# Designing a nanobody against ferredoxin

This site on ferredoxin poses a mixed chemical problem. Acidic side chains and exposed backbone groups lie beside a largely nonpolar patch of valine, proline, isoleucine, cysteine and alanine. A binder that covers such a surface displaces water from both kinds of group, which is generally favorable for the nonpolar ones but costly for polar ones left without a partner.

Target sequence: MTHVITSLCLRDSGCVEVCPVDCIVPGVPQGEHPWYYIDPDTCIDCGACVPACPYNAIFPADDVPAAYTAKGGEYISRVGLTGHYEGTNDHGVQVVLETVKQLEAGEVVDLTPDTEANAAFFQSGPGYKANDTDEAKAARGG

Starting nanobody (VHH): QVQLVESGGGLVQAGGSLRLSCAASGSISNAKSVGWYRQAPGKQRELVAAILIYGEIYYADSVKGRFTLSRDNAKNTVYLQMNSLKPEDTAVYYCNVKLRRHYWGQGTQVTVSS

Residues are numbered sequentially along each chain, without an antibody numbering scheme. All structures and binding outcomes here come from computation, and none has been measured.

The nanobody meets the site with its binding loops, CDR1, CDR2 and CDR3, and with part of its framework. Each trial mutates the reference, meaning the best design so far, and is compared with it. The starting nanobody is the first reference.

## Trial 1: L52F and R101L

The binder's Leu52, in CDR2, rests against target Cys46 and Ala48, while Arg101, in CDR3, only grazes target Arg140. With phenylalanine at 52 and leucine at 101, computed binding goes down sharply, and neither mutation is kept.

The variant has no reliable placement on the target. The ring may be too bulky for the leucine's space, but its effect cannot be separated from the loss of the arginine.

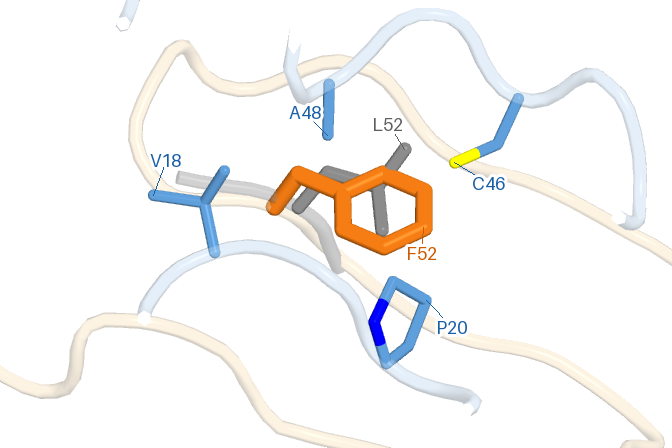
L52F, overlaid on the reference pose near target Val18, Pro20, Cys46 and Ala48, with the old side chain gray, the new one orange and target residues blue. Dashes in these pictures mark polar contacts in a single prediction; some don't hold up in repeat predictions, and the text doesn't count them.

## Trial 2: K32H and Y54M

In CDR1, Lys32 forms a salt bridge with target Glu17 and touches Val18. In CDR2, Tyr54 lies against target Pro51 and hydrogen-bonds to its backbone. Predicted affinity decreases greatly when they become histidine and methionine, so the reference stands.

No dependable complex emerges. Histidine is shorter than lysine and mostly neutral, so a lost salt bridge is plausible, although removing the aromatic ring at 54 could also contribute.

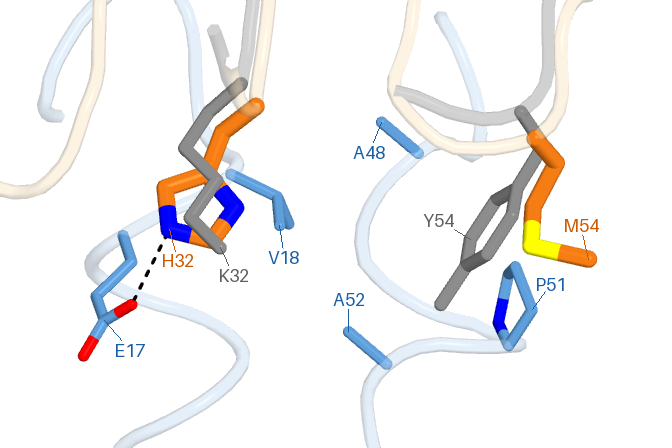
K32H and Y54M beside target Glu17, Val18, Ala48, Pro51 and Ala52.

## Trial 3: K98S

Lys98, in CDR3, hydrogen-bonds to the backbone of target Val16, Glu17 and Cys19 and forms a salt bridge with Asp22. Serine in its place brings a large decrease in predicted affinity, and the lysine stays.

The binding geometry becomes uncertain. Lysine carries a positive ammonium group on a long arm, well suited to a cluster of carbonyl and carboxylate oxygens. Serine has no charge and probably cannot reach them.

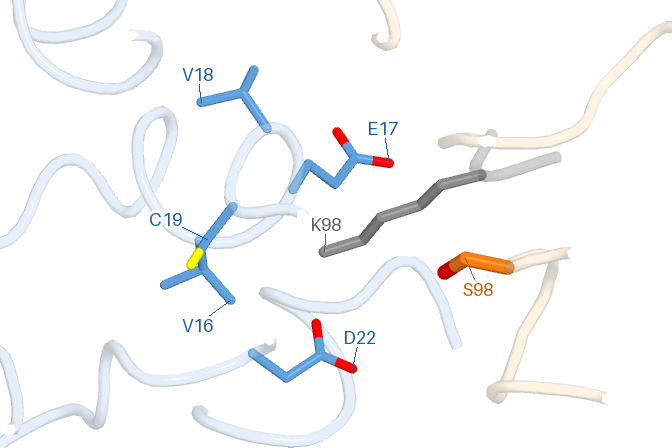
K98S with target Val16, Glu17, Val18, Cys19 and Asp22.

## Trial 4: Y58W

Tyr58, in CDR2, sits against target Ile44. When it becomes tryptophan, computed binding goes up, and this variant becomes the reference.

Trp58 keeps the Ile44 contact, adds a hydrogen bond to that residue's backbone and extends to target Cys46. The indole likely suits this loop because it offers both a broader nonpolar face and an NH that can donate to a carbonyl.

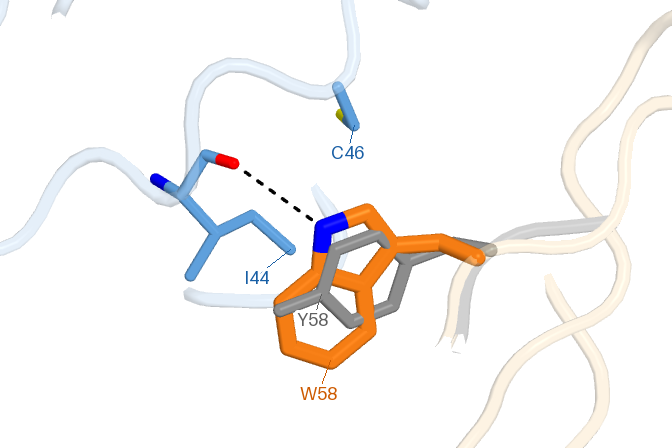
Y58W beside target Ile44 and Cys46.

## Trial 5: H102N

The binder's His102, in CDR3, hydrogen-bonds to target Asp22. Changing it to asparagine sends computed binding far down, and the mutation is discarded.

The variant cannot be positioned with confidence. Since asparagine can also donate hydrogen bonds, the result suggests that the reach or shape of the histidine ring matters as well.

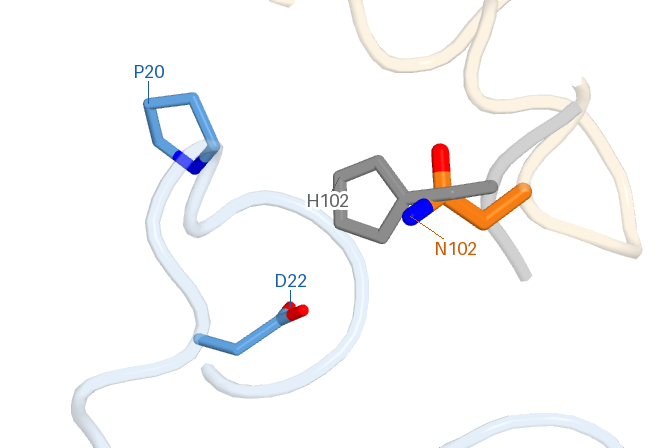
H102N, overlaid on the reference pose, with target Pro20 and Asp22.

## Trial 6: I53Y and Y54F

In the reference, CDR2 residues Ile53 and Tyr54 touch target Val18 and Pro51, respectively. With tyrosine at 53 and phenylalanine at 54, predicted affinity increases. Both mutations join Trp58 in the new reference.

Tyr53 contacts target Val18, Pro51 and Ala52, while Phe54 covers Gly47, Ala48 and Pro51. Small residues and proline offer surfaces that rings can approach closely, so wider nonpolar coverage is a likely explanation. This trial alone cannot divide the credit.

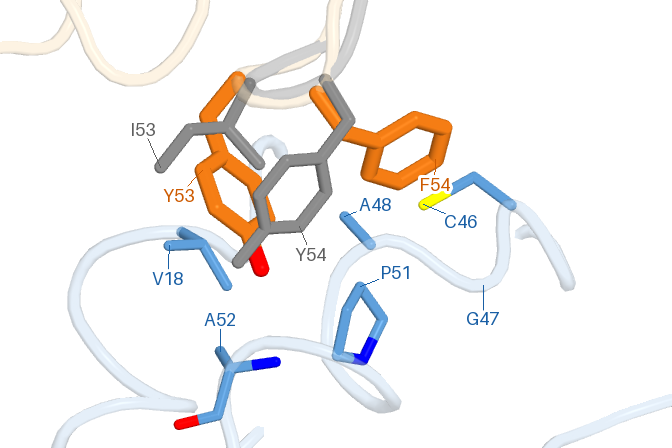
I53Y and Y54F with target Val18, Gly47, Ala48, Pro51 and Ala52.

## Trial 7: F54L and K98M

The binder's Phe54 lies over target Gly47, Ala48 and Pro51, and its Lys98 bonds to Asp22 and the backbone of Val16 and Cys19. Substituting leucine and methionine, respectively, decreases predicted affinity steeply. The reference is unchanged.

No trustworthy pose is available to inspect. Methionine approaches lysine in length but has neither its charge nor its hydrogen-bond donors, which may explain the loss. The smaller side chain at 54 may add to it.

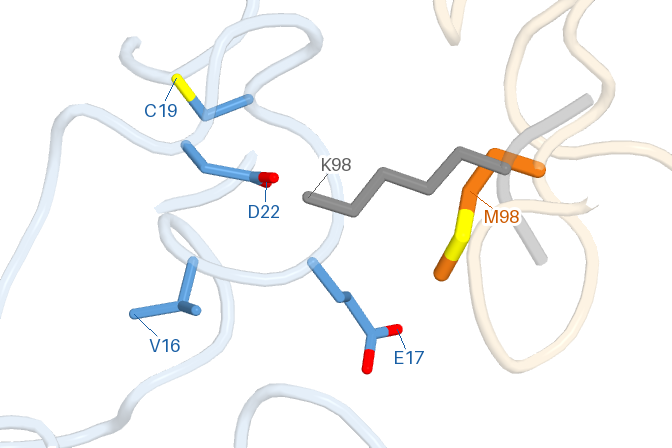
K98M, overlaid on the reference pose, with target Val16, Glu17, Cys19 and Asp22.

## Trial 8: R101F

Arg101 of CDR3 now hydrogen-bonds to the backbone of target Gly141. Computed binding goes down with phenylalanine here, so the arginine is retained.

Phe101 finds no consistent partner. Elsewhere, binder Arg100 loses its hold on target His91, and binder Tyr53 loses contact with Pro51. A phenyl ring cannot replace the hydrogen bond, and the change seems to disturb other parts of the interface too.

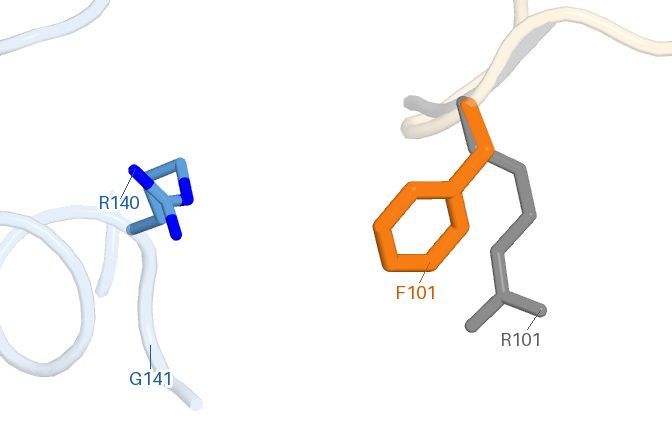
R101F near target Arg140 and Gly141.

## Trial 9: L52I

Leu52 of CDR2, which touches target Cys46 in this reference, is exchanged for its isomer isoleucine. Predicted affinity decreases, and leucine remains.

Ile52 touches both Cys46 and Ala48, but binder Phe54 loses its contacts with target Gly47 and Ala48. Isoleucine branches closer to the backbone and may shift the loop, so a contact gained locally can come at a neighbor's expense.

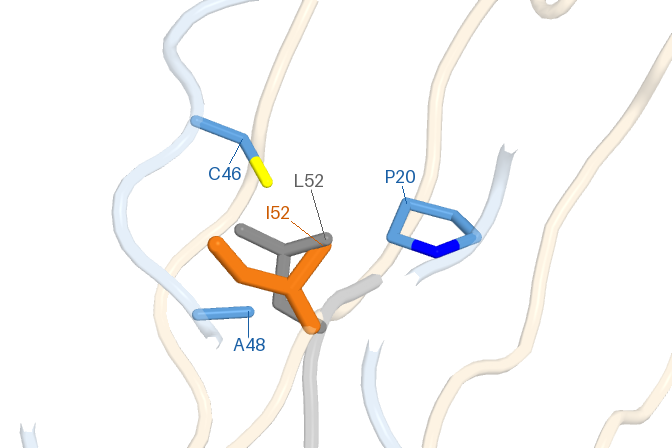
L52I with target Pro20, Cys46 and Ala48.

## Trial 10: K98W

Tryptophan replaces binder Lys98, which runs along target Glu17, pairs with Asp22 and bonds to the backbone of Val16 and Cys19. Computed binding goes down by a wide margin, and the variant is set aside.

Its bound arrangement is unresolved. A rigid, neutral indole presumably cannot satisfy the oxygens that surround the ammonium group. Together with serine and methionine, it points to a need for both reach and positive charge.

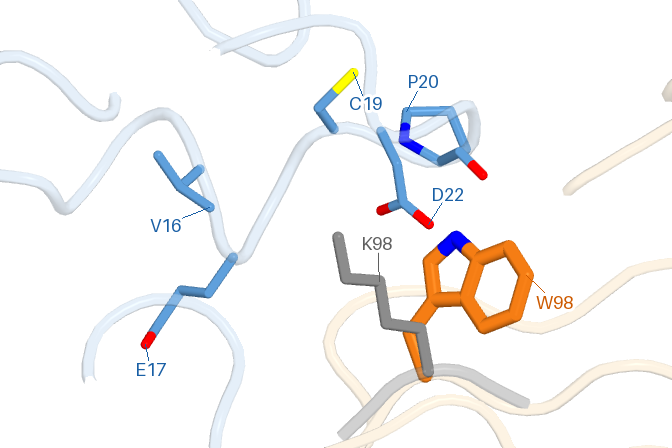
K98W, overlaid on the reference pose, with target Val16, Glu17, Cys19, Pro20 and Asp22.

## Trial 11: R101I and H102E

In CDR3, Arg101 hydrogen-bonds to the backbone of target Gly141, and His102 to target Asp22. They become isoleucine and glutamate. The result is a large decrease in predicted affinity, and neither is carried forward.

The prediction settles on no clear pose. The pair removes a positive charge and adds a negative one near Asp22, so repulsion is a reasonable guess, though the individual effects are unknown.

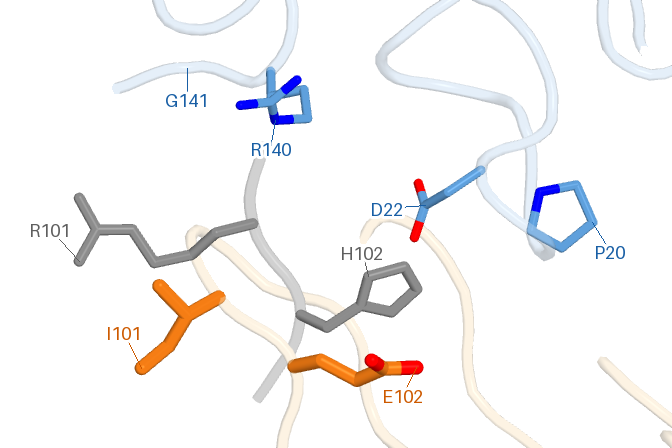
R101I and H102E with target Pro20, Asp22, Arg140 and Gly141.

## Trial 12: E56Q

Glu56, in CDR2, has no persistent contact with the target. On changing it to glutamine, predicted affinity increases, and the variant takes over as the reference.

Gln56 just brushes target Cys46. Binder Phe54 gains target Ala52 and loses Gly47, while binder Tyr53 loses Pro51 and Ala52. These contacts do not explain the gain. One possibility is that removing a negative charge eases long-range repulsion from an acidic target.

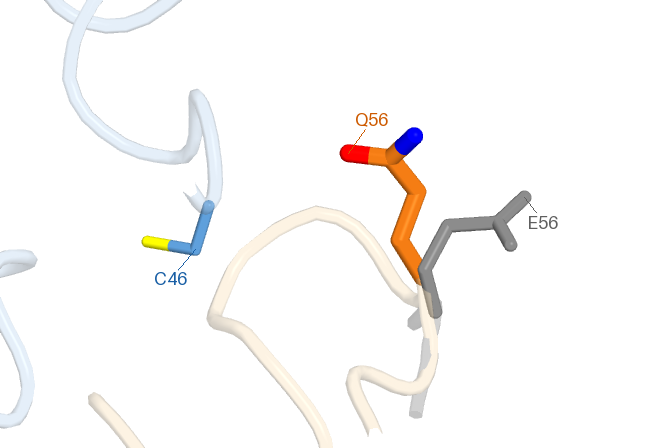
E56Q near target Cys46.

## Trial 13: L52I

The isoleucine mutation recurs, now in a reference where binder Leu52 contacts target Pro20, Cys46 and Ala48. Computed binding goes down sharply, and Leu52 is kept.

Ile52 holds Cys46 and Ala48 but misses Pro20, and binder Phe54 loses target Ala52. Binder Tyr53 regains Pro51 and Ala52, and binder Arg100 meets Glu17, yet these additions do not compensate. Both isoleucine trials suggest that leucine's shape matters beyond its hydrophobicity.

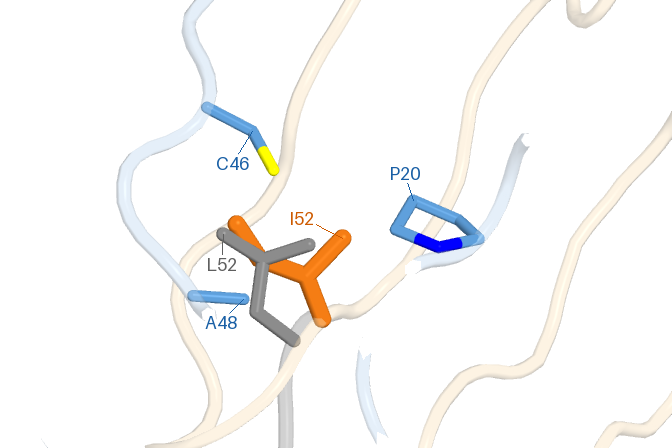
L52I beside target Pro20, Cys46 and Ala48.

## Trial 14: Y53I

Tyr53 of CDR2, now resting only on target Val18, reverts to the original isoleucine. Predicted affinity decreases, leaving the reference as it is.

Ile53 still touches Val18, but binder Phe54 loses target Ala52. Binder Arg100 gains contacts with target His91, Ala138 and Gly141 without offsetting the loss. The reversion shows that tyrosine contributes in this background, perhaps by helping to position the adjacent ring.

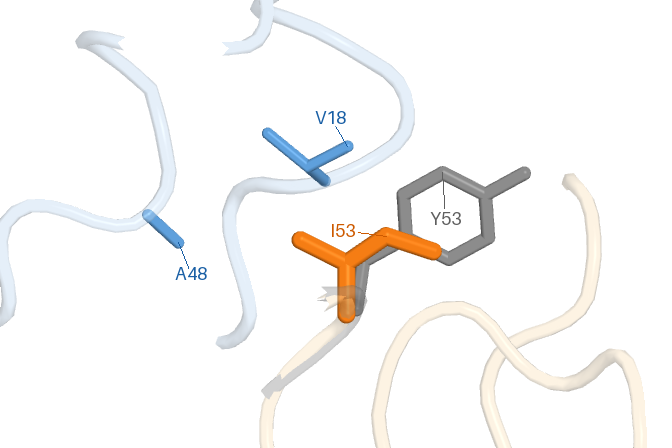
Y53I with target Val18 and Ala48.

## Trial 15: Y53N

The same Tyr53, against target Val18, becomes asparagine. Computed binding goes down steeply, and tyrosine stays.

Asn53 also touches Val18, so the contacts alone do not account for the drop. A small polar amide is probably a poor cover for valine's methyl groups, which would fit the milder loss with nonpolar isoleucine.

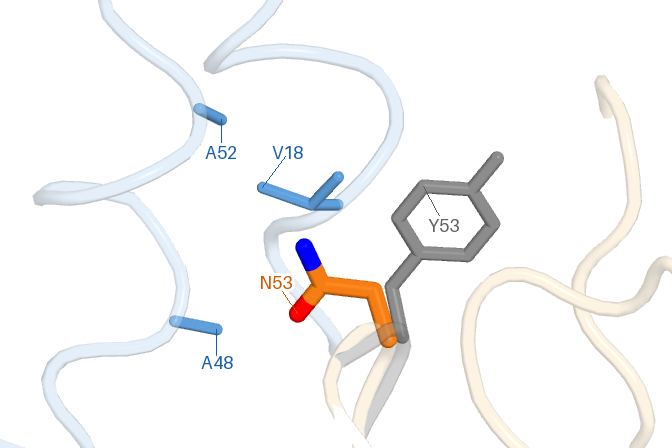
Y53N with target Val18, Ala48 and Ala52.

## Trial 16: Y53L and W58A

Within CDR2, leucine replaces Tyr53, which touches target Val18, and alanine replaces Trp58, which covers target Ile44 and Cys46. Predicted affinity decreases greatly, and both mutations are dropped.

The modelled complex is too uncertain to reveal new contacts. Alanine would probably leave much of the Ile44 and Cys46 surface bare, but losing the ring at 53 may share the blame.

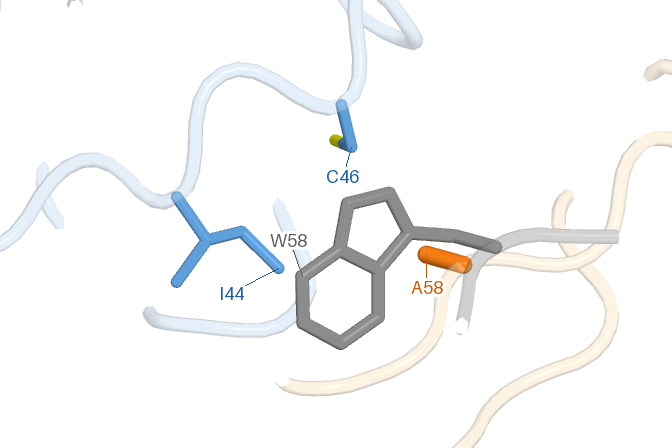
W58A beside target Ile44 and Cys46.

## The resulting design

The best design is the reference established in trial 12. It carries I53Y, Y54F, E56Q and Y58W, all in CDR2. Its predicted affinity is far higher than that of the starting nanobody, and its interface is modelled with confidence.

Final sequence: QVQLVESGGGLVQAGGSLRLSCAASGSISNAKSVGWYRQAPGKQRELVAAILYFGQIWYADSVKGRFTLSRDNAKNTVYLQMNSLKPEDTAVYYCNVKLRRHYWGQGTQVTVSS

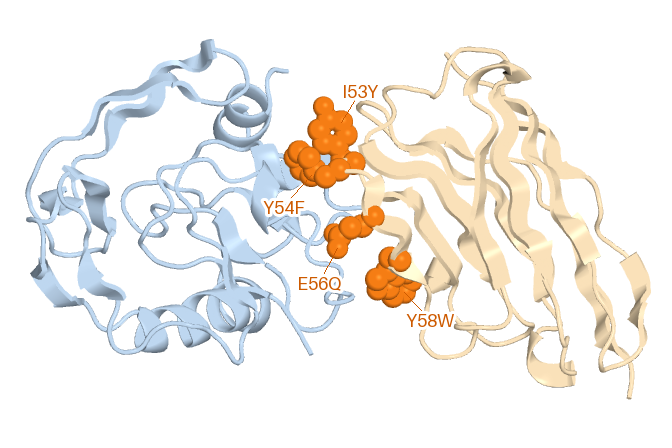
The whole final complex, with the target pale blue, the binder pale orange and the side chains changed by I53Y, Y54F, E56Q and Y58W as orange spheres.

## What this target wants from a binder

At the target's polar stretch from Val16 to Asp22, the predictions favor positive charge and well-placed hydrogen-bond donors. Binder Lys98 is the clearest case, engaging both the backbone and Asp22, and His102 also bonds to Asp22. Binder Lys32 pairs with Glu17, though it is never tested alone. Framework Tyr37 and Leu47 meet target Pro20 and are untested.

On the nonpolar patch, the predictions favor a leucine and aromatic rings from CDR2: Leu52 against target Pro20, Cys46 and Ala48, Tyr53 on Val18, Phe54 on Pro51 and Ala52, and Trp58 on Ile44 and Cys46. The separate contribution of Phe54 is unknown. Nearby, neutral glutamine is preferred to glutamate at binder position 56.

The predictions argue against neutral replacements for Lys98, asparagine at 102, isoleucine at 52, smaller side chains at 53 and phenylalanine in place of Arg101. Paired mutations also cast doubt on an acid at 102 and alanine at 58. Even conservative swaps can greatly decrease predicted affinity here, so each side chain has to match its part of the surface in shape as well as chemistry.